# Substitutions in a nanobody directed at a *Pseudomonas aeruginosa* Hpt domain-containing protein

Target, the Hpt domain-containing protein: MTPDQMRDASLLELFRLEAEAQTQVLNAGLMALERSPTQADQLEACMRAAHSLKGAARIVGLDAGVRVAHVMEDCLVEAQDGRQC

Starting nanobody, numbered sequentially along the chain: EVQLAESGGGLVEPGGSLRLSCAASGRPISDYDMGWGRQAPGKQRELVATILMRGRIMYVDSVKGRFTISRDNAKNTVYLQMNSLKPEDTAVYYCNALRIPTPGEPSESWGQGTQVTVSS

Here is the predicted structure of the unmutated complex.
């Protein structure tokens, strides 16, 4: 999408762009964590991606998306606590 | 915990402009998604603008092109420039901050609000 198109993009279009970007980060990070669950940088990247998705879902009014992103954040917080061992 | 104090509300004619400020203290706003919500009489509070921690800015369609959110990390302050105001923009406007969850701390904070009234 060009800068001019982004200026005119509806809220739903901007949400779709954000969700696509953050889902790609989550997919990559979760695949890396499946191989080696103690990667602090990957956990942090996934946490930031889930948080961004939650923020975007909130303004769109997508309650189900907010709940899914919140659950992902909670799971990632628990994973971070376990990897300090 | 972050504390948020809004200012800049008031009475304005349709077509007019206001600039809201949200002064934050206790924690740096760079750690948060920052935003503005509003609550009109008899309605639920709704987010109208947000600037995500990563920098993406999103507006609800009803204010897009008229409202501009910005942040100044050095002053720990978020702004909402509101132009071309309409009577339906009348509401109490609240600053919002959302951080990545930390055990034992609330992740979301709202300010006390500032009244914006648009009437002829």

All structures and binding effects described here were computed, and none was measured.

## P103R

The first candidate replaced Pro103, a residue of the nanobody's CDR3 that packed against target Val77. It came out far behind the starting design in the prediction, and no reliable binding mode was found. A long, charged arginine may have suited this nonpolar spot poorly, or the loop may have needed proline's rigidity.

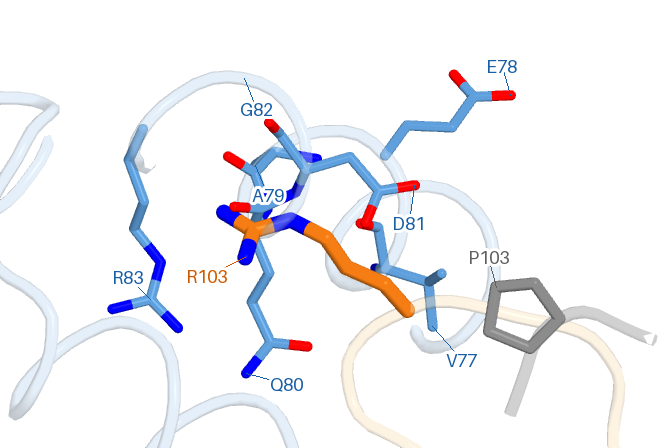
P103R overlaid on the starting pose near target Val77, with the old side chain gray, the new one orange and target residues blue. These views use one predicted model apiece and draw its polar contacts as dashes; some don't hold up in repeat predictions, and the text doesn't count them.

## T50K/R56V/P101E

In CDR2, Thr50 lay against target Ile59 and Arg56 formed a salt bridge with target Glu18, while Pro101 in CDR3 rested on target Glu73. Substituting all three was expected to reduce affinity sharply. The complex could not be modelled with confidence. Plausible causes included a lost ion pair, a charge beside isoleucine and repulsion between glutamates.

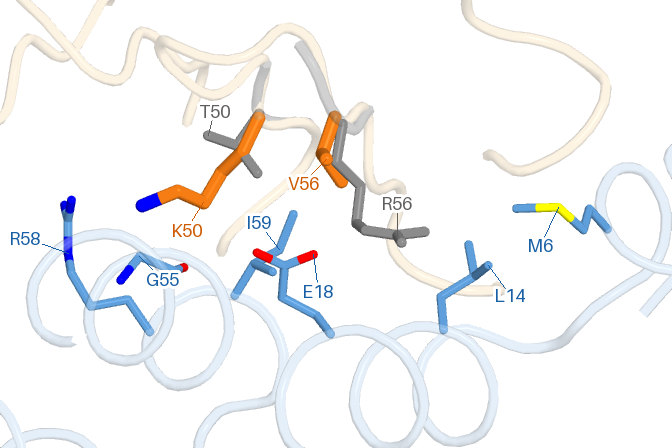
R56V and T50K overlaid on the starting pose, with target Glu18, Gly55, Arg58 and Ile59.

## T50V/P101S/E108M

This candidate altered the same threonine and proline together with CDR3 Glu108, the salt-bridge partner of target Arg58. It was far inferior by the score, and its placement was uncertain. Valine resembles threonine in shape, so the lost charge or a looser loop seemed likelier explanations.

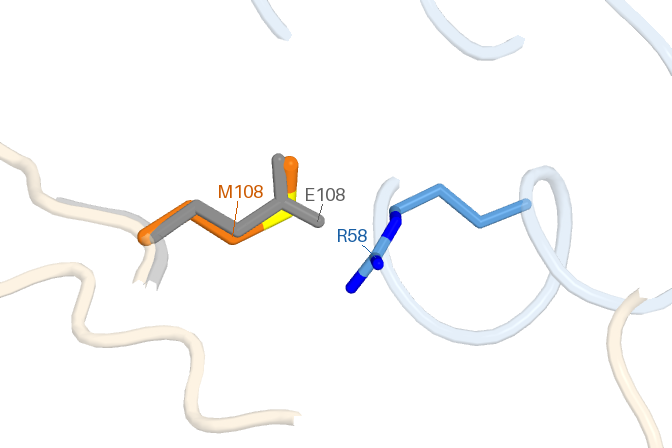
E108M overlaid on the starting pose beside target Arg58.

## D33Y/R99Q/E108Q

Asp33 in CDR1 hydrogen-bonded to target His51, which CDR3 Arg99 only grazed, and Glu108 paired with target Arg58. The prediction put the triple substitution far behind, without a dependable pose. Glutamine cannot reproduce an ion pair, and tyrosine may have crowded the histidine, but these effects were not separable.

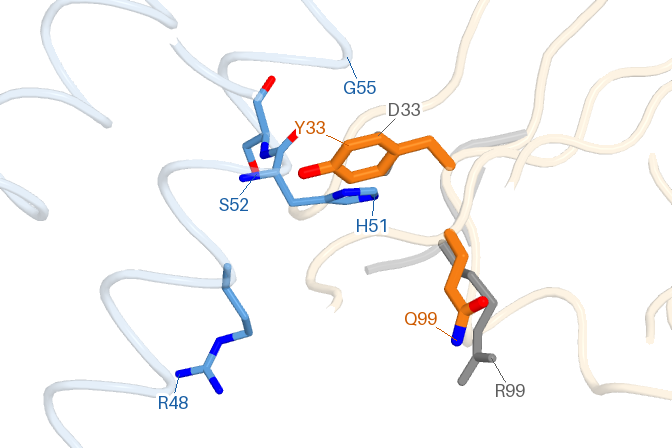
D33Y and R99Q overlaid on the starting pose near target Arg48, His51, Ser52 and Gly55.

## M58H/Y59V/E108W

Met58 in CDR2 occupied a hydrophobic patch formed by target Leu11, Leu14, Phe15, Ala56 and Ile59. Its neighbor Tyr59 skimmed that patch, and Glu108 supplied the charge opposite target Arg58. A large reduction in affinity was expected of this candidate, which had no credible docking arrangement. Placing polar histidine among nonpolar side chains may have compounded the loss of the salt bridge.

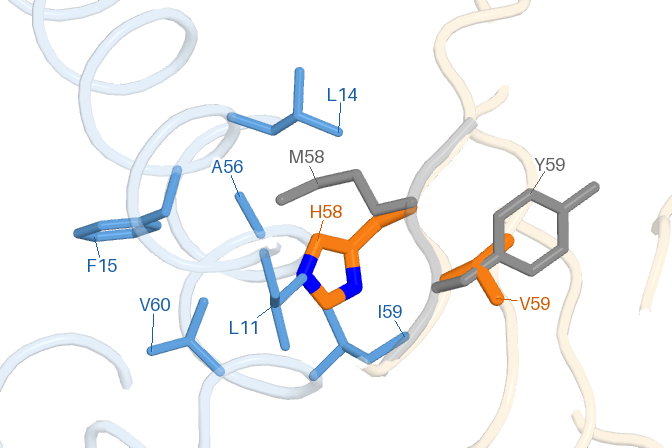
M58H and Y59V overlaid on the starting pose, with target Leu11, Leu14, Phe15, Ala56 and Ile59.

## E108T

Here Glu108, with its salt bridge to target Arg58, was substituted alone. The candidate was far inferior by the score and could not be positioned reliably. Threonine is shorter and uncharged, so the ion pair was probably important. Its loss could also account for the three preceding results.

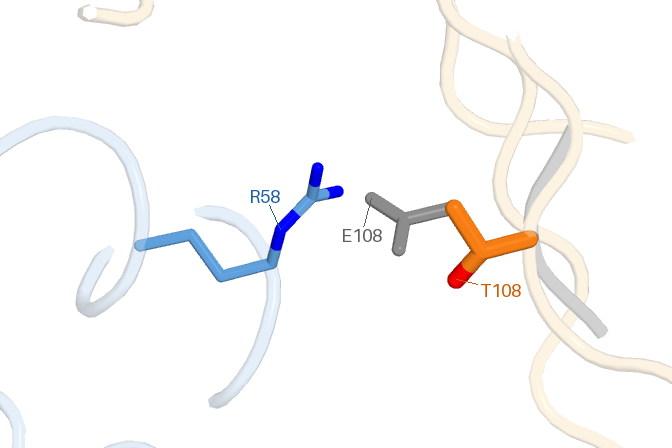
E108T overlaid on the starting pose opposite target Arg58.

## R54Y/M58F/L98D

Arg54 in CDR2 made a salt bridge with target Glu18, and Met58 filled the hydrophobic patch. Leu98 in CDR3 packed on target His51, Lys54 and Arg58, with a backbone hydrogen bond to the histidine. The candidate came out about level in the prediction, so the starting design remained the current lead.

Tyr54 now lay against target Arg48. Phe58 retained most of the patch, exchanging target Phe15 for Glu18. Asp98 lost the histidine contacts but formed a salt bridge with target Lys54 and still touched target Arg58. Gains and losses may have cancelled.

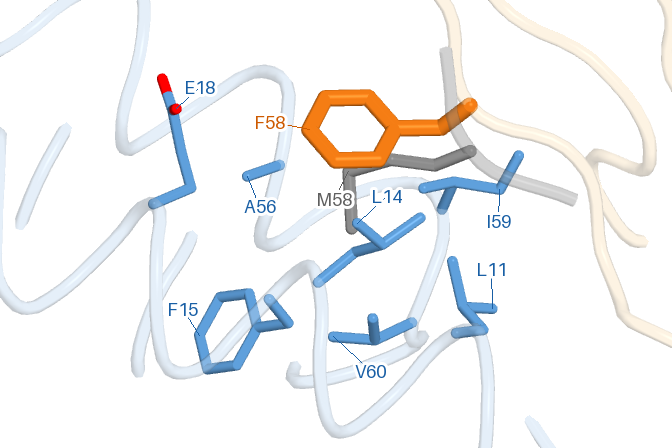
M58F among target Leu11, Leu14, Phe15, Glu18, Ala56 and Ile59.

## Y59S

Tyr59 in CDR2 made only marginal contact with target Leu11 and Ile59. With serine in its place, the candidate was superior by the score and became the current lead.

Ser59 was equally peripheral. In the framework, Val60 lost its packing on target Ile59, and Lys64 lost a hydrogen bond to the backbone of target Arg7. These contacts did not explain the gain, although removing a bulky ring may have helped the neighboring residues settle.

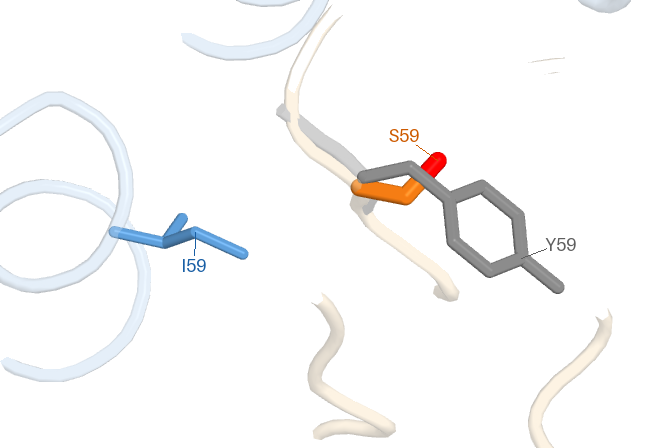
Y59S beside target Ile59.

## P103R

Pro103 still packed on target Val77 in the Y59S background, where arginine was tried again. The candidate fell far behind the current lead in the prediction, with no trustworthy pose. The repetition suggested a local problem with arginine in this loop.

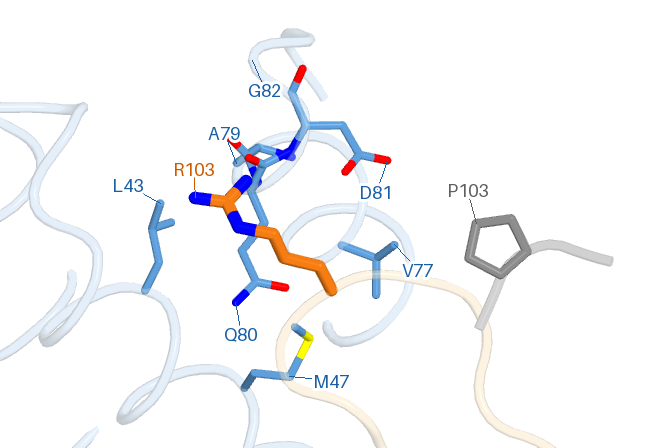
P103R overlaid on the current lead's pose near target Leu43, Met47 and Val77.

## D33W/S59A/L98Y

Asp33 and Leu98 both packed against and hydrogen-bonded to target His51, whereas Ser59 scarcely reached the target. Replacing the three was expected to reduce affinity greatly. No convincing complex emerged, perhaps because two large aromatic side chains could not be accommodated around one histidine.

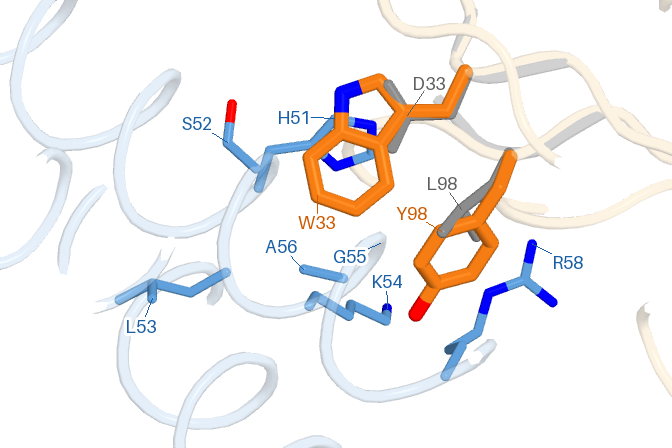
L98Y and D33W overlaid on the current lead's pose, with target His51, Lys54, Gly55 and Arg58.

## D33E

This substitution lengthened Asp33, the hydrogen-bond partner of target His51, while preserving its charge. Expected affinity was essentially unchanged, and the current lead was kept.

Glu33 packed on the histidine without the hydrogen bond. Nanobody Leu52, Met53 and Arg54 gained contacts with target Ala56, Ser52 and Gln22, respectively, while Leu98 left target Lys54 and Pro103 left target Val77. Closer CDR2 packing may have offset the losses.

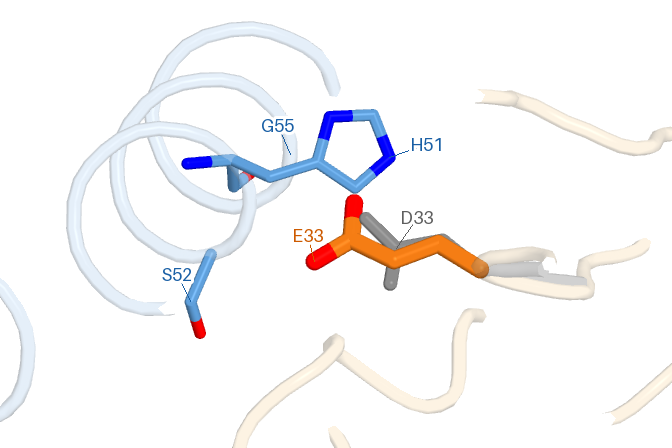
D33E near target His51, Ser52 and Gly55.

## N96L/L98Q/R99S

Within CDR3, Asn96 hydrogen-bonded to target Arg58, Leu98 lay across target His51, Lys54 and Arg58, and Arg99 brushed the histidine. By the score, this candidate was far inferior, and its binding mode was unresolved. Leucine's side chain could not replace the Asn96 hydrogen bond, a reasonable suspect given that position 98 had earlier accepted a polar residue.

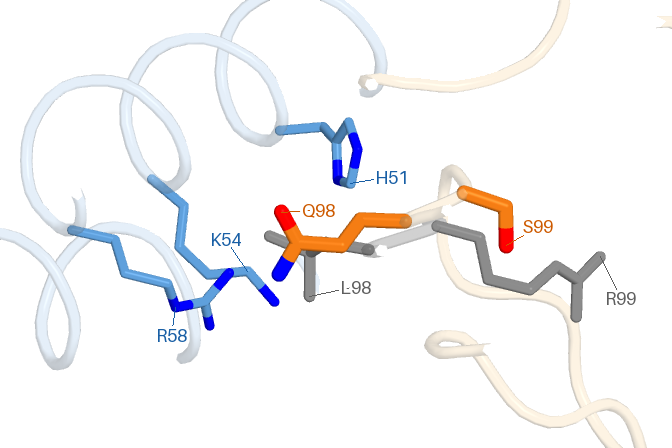
L98Q and R99S with target His51, Lys54 and Arg58.

## D33S/R54Y/P101G

In the current lead, Asp33 engaged target His51 and Pro101 packed on target Glu73, while Arg54 only lightly touched target Glu18, Gln22 and Ser52. The prediction placed this combination far behind and yielded no secure pose. Since Tyr54 had been tolerated in another combination, the lost acid or glycine's flexibility was more probably responsible.

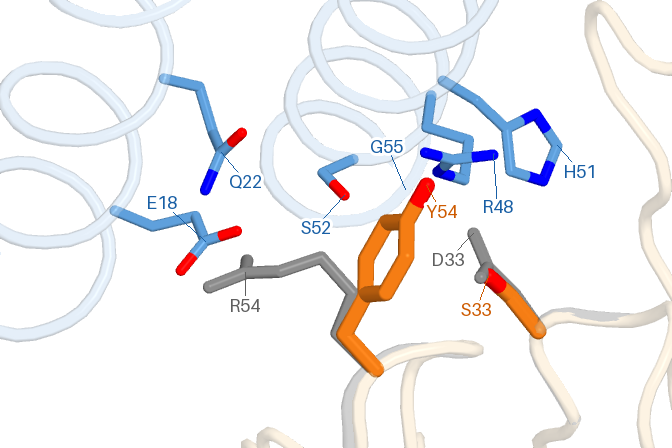
R54Y and D33S overlaid on the current lead's pose, with target Glu18, Gln22, Arg48, His51 and Ser52.

## M53L

Met53 in CDR2 hardly touched target Arg48 and His51. Leucine left the candidate roughly equal by the score, and it was not adopted. The new side chain packed on the histidine, apparently too small an addition to matter alone.

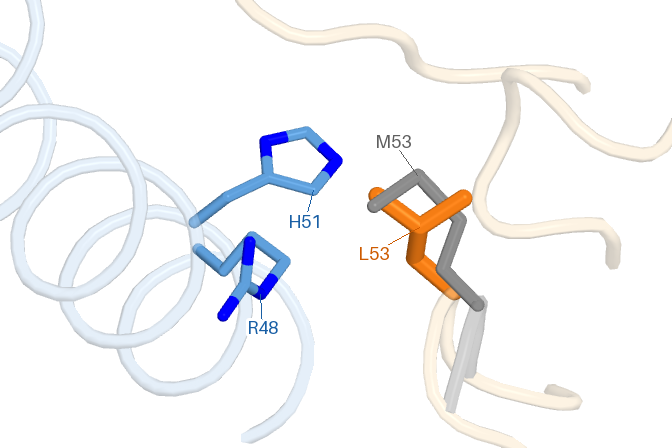
M53L beside target Arg48 and His51.

## S59V

Ser59, at the margin of target Leu11 and Ile59, was changed to valine. The prediction showed little difference, and serine was retained. Val59 remained peripheral, although nanobody Val60 regained its contact with target Ile59. The earlier benefit therefore seemed to reflect removal of tyrosine more than any need for serine.

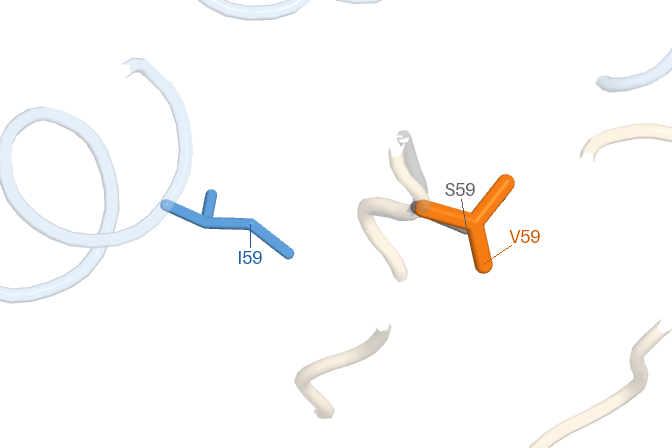
S59V next to target Ile59.

## M53L/R54S/R99Q

All three original residues made only light contacts: Met53 with target Arg48 and His51, Arg54 with target Glu18, Gln22 and Ser52, and Arg99 with target His51. Together the substitutions were expected to enhance affinity, and the candidate became the current lead.

Leu53 packed on target Arg48 and His51 and made backbone hydrogen bonds to target Arg48 and Ser52. Ser54 hydrogen-bonded to target Glu18 and, through the backbone, to target Ser52, while Gln99 stayed marginal. Nanobody Leu52, Arg56 and Val60 gained packing on target Ala56, Leu17 and Ile59, respectively. The Asp33 hydrogen bond was lost, as were the contacts of Val60 with target Leu11 and Pro103 with target Val77.

A smaller residue at position 54 may have let CDR2 sit closer. M53L alone had been neutral, however, and the other two substitutions were never isolated.

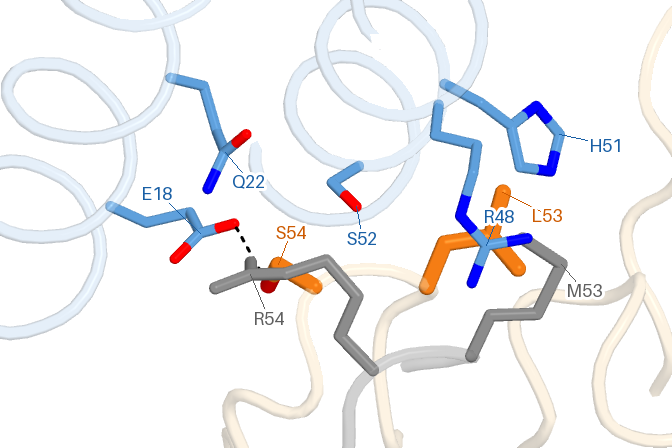
M53L and R54S with target Glu18, Gln22, Arg48, His51 and Ser52.

## The resulting design and the target's preferences

The best design carried M53L/R54S/Y59S/R99Q. It came out far ahead of the starting nanobody in the prediction, with a confidently modelled interface.

Final sequence: EVQLAESGGGLVEPGGSLRLSCAASGRPISDYDMGWGRQAPGKQRELVATILLSGRIMSVDSVKGRFTISRDNAKNTVYLQMNSLKPEDTAVYYCNALQIPTPGEPSESWGQGTQVTVSS

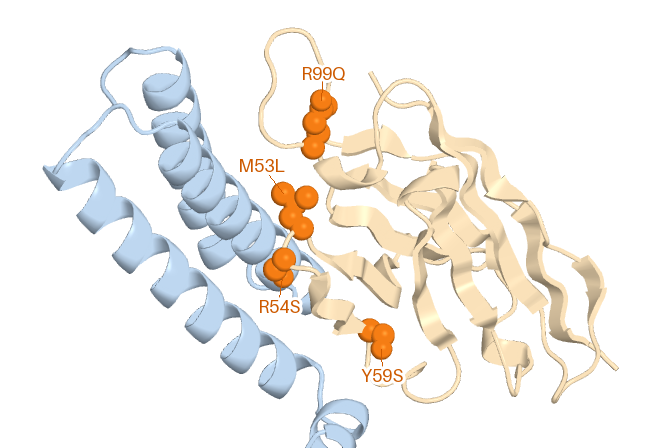
The final complex, with the target pale blue, the nanobody pale orange and the substituted side chains as orange spheres.

The predictions favored an acidic residue at nanobody position 108 opposite target Arg58, supported by a hydrogen-bonding side chain at 96. They also favored a sizeable nonpolar residue at 58 on the patch around target Leu11, Leu14 and Ile59, with Leu47, Thr50 and Val60 packing nearby. Target Glu18 was well served by nanobody Arg56 and a small polar residue at 54. Leucines at 53 and 98 covered target His51, although Asp98 was tolerated in one combination. Position 59 did better with serine or valine than with tyrosine.

The clearest changes to avoid were loss of the charge at 108 and arginine at 103. On weaker evidence, drawn only from combined substitutions, the predictions also favored keeping an acid at 33, Thr50 and Pro101, and avoiding histidine at 58 or aromatic bulk at 33 and 98.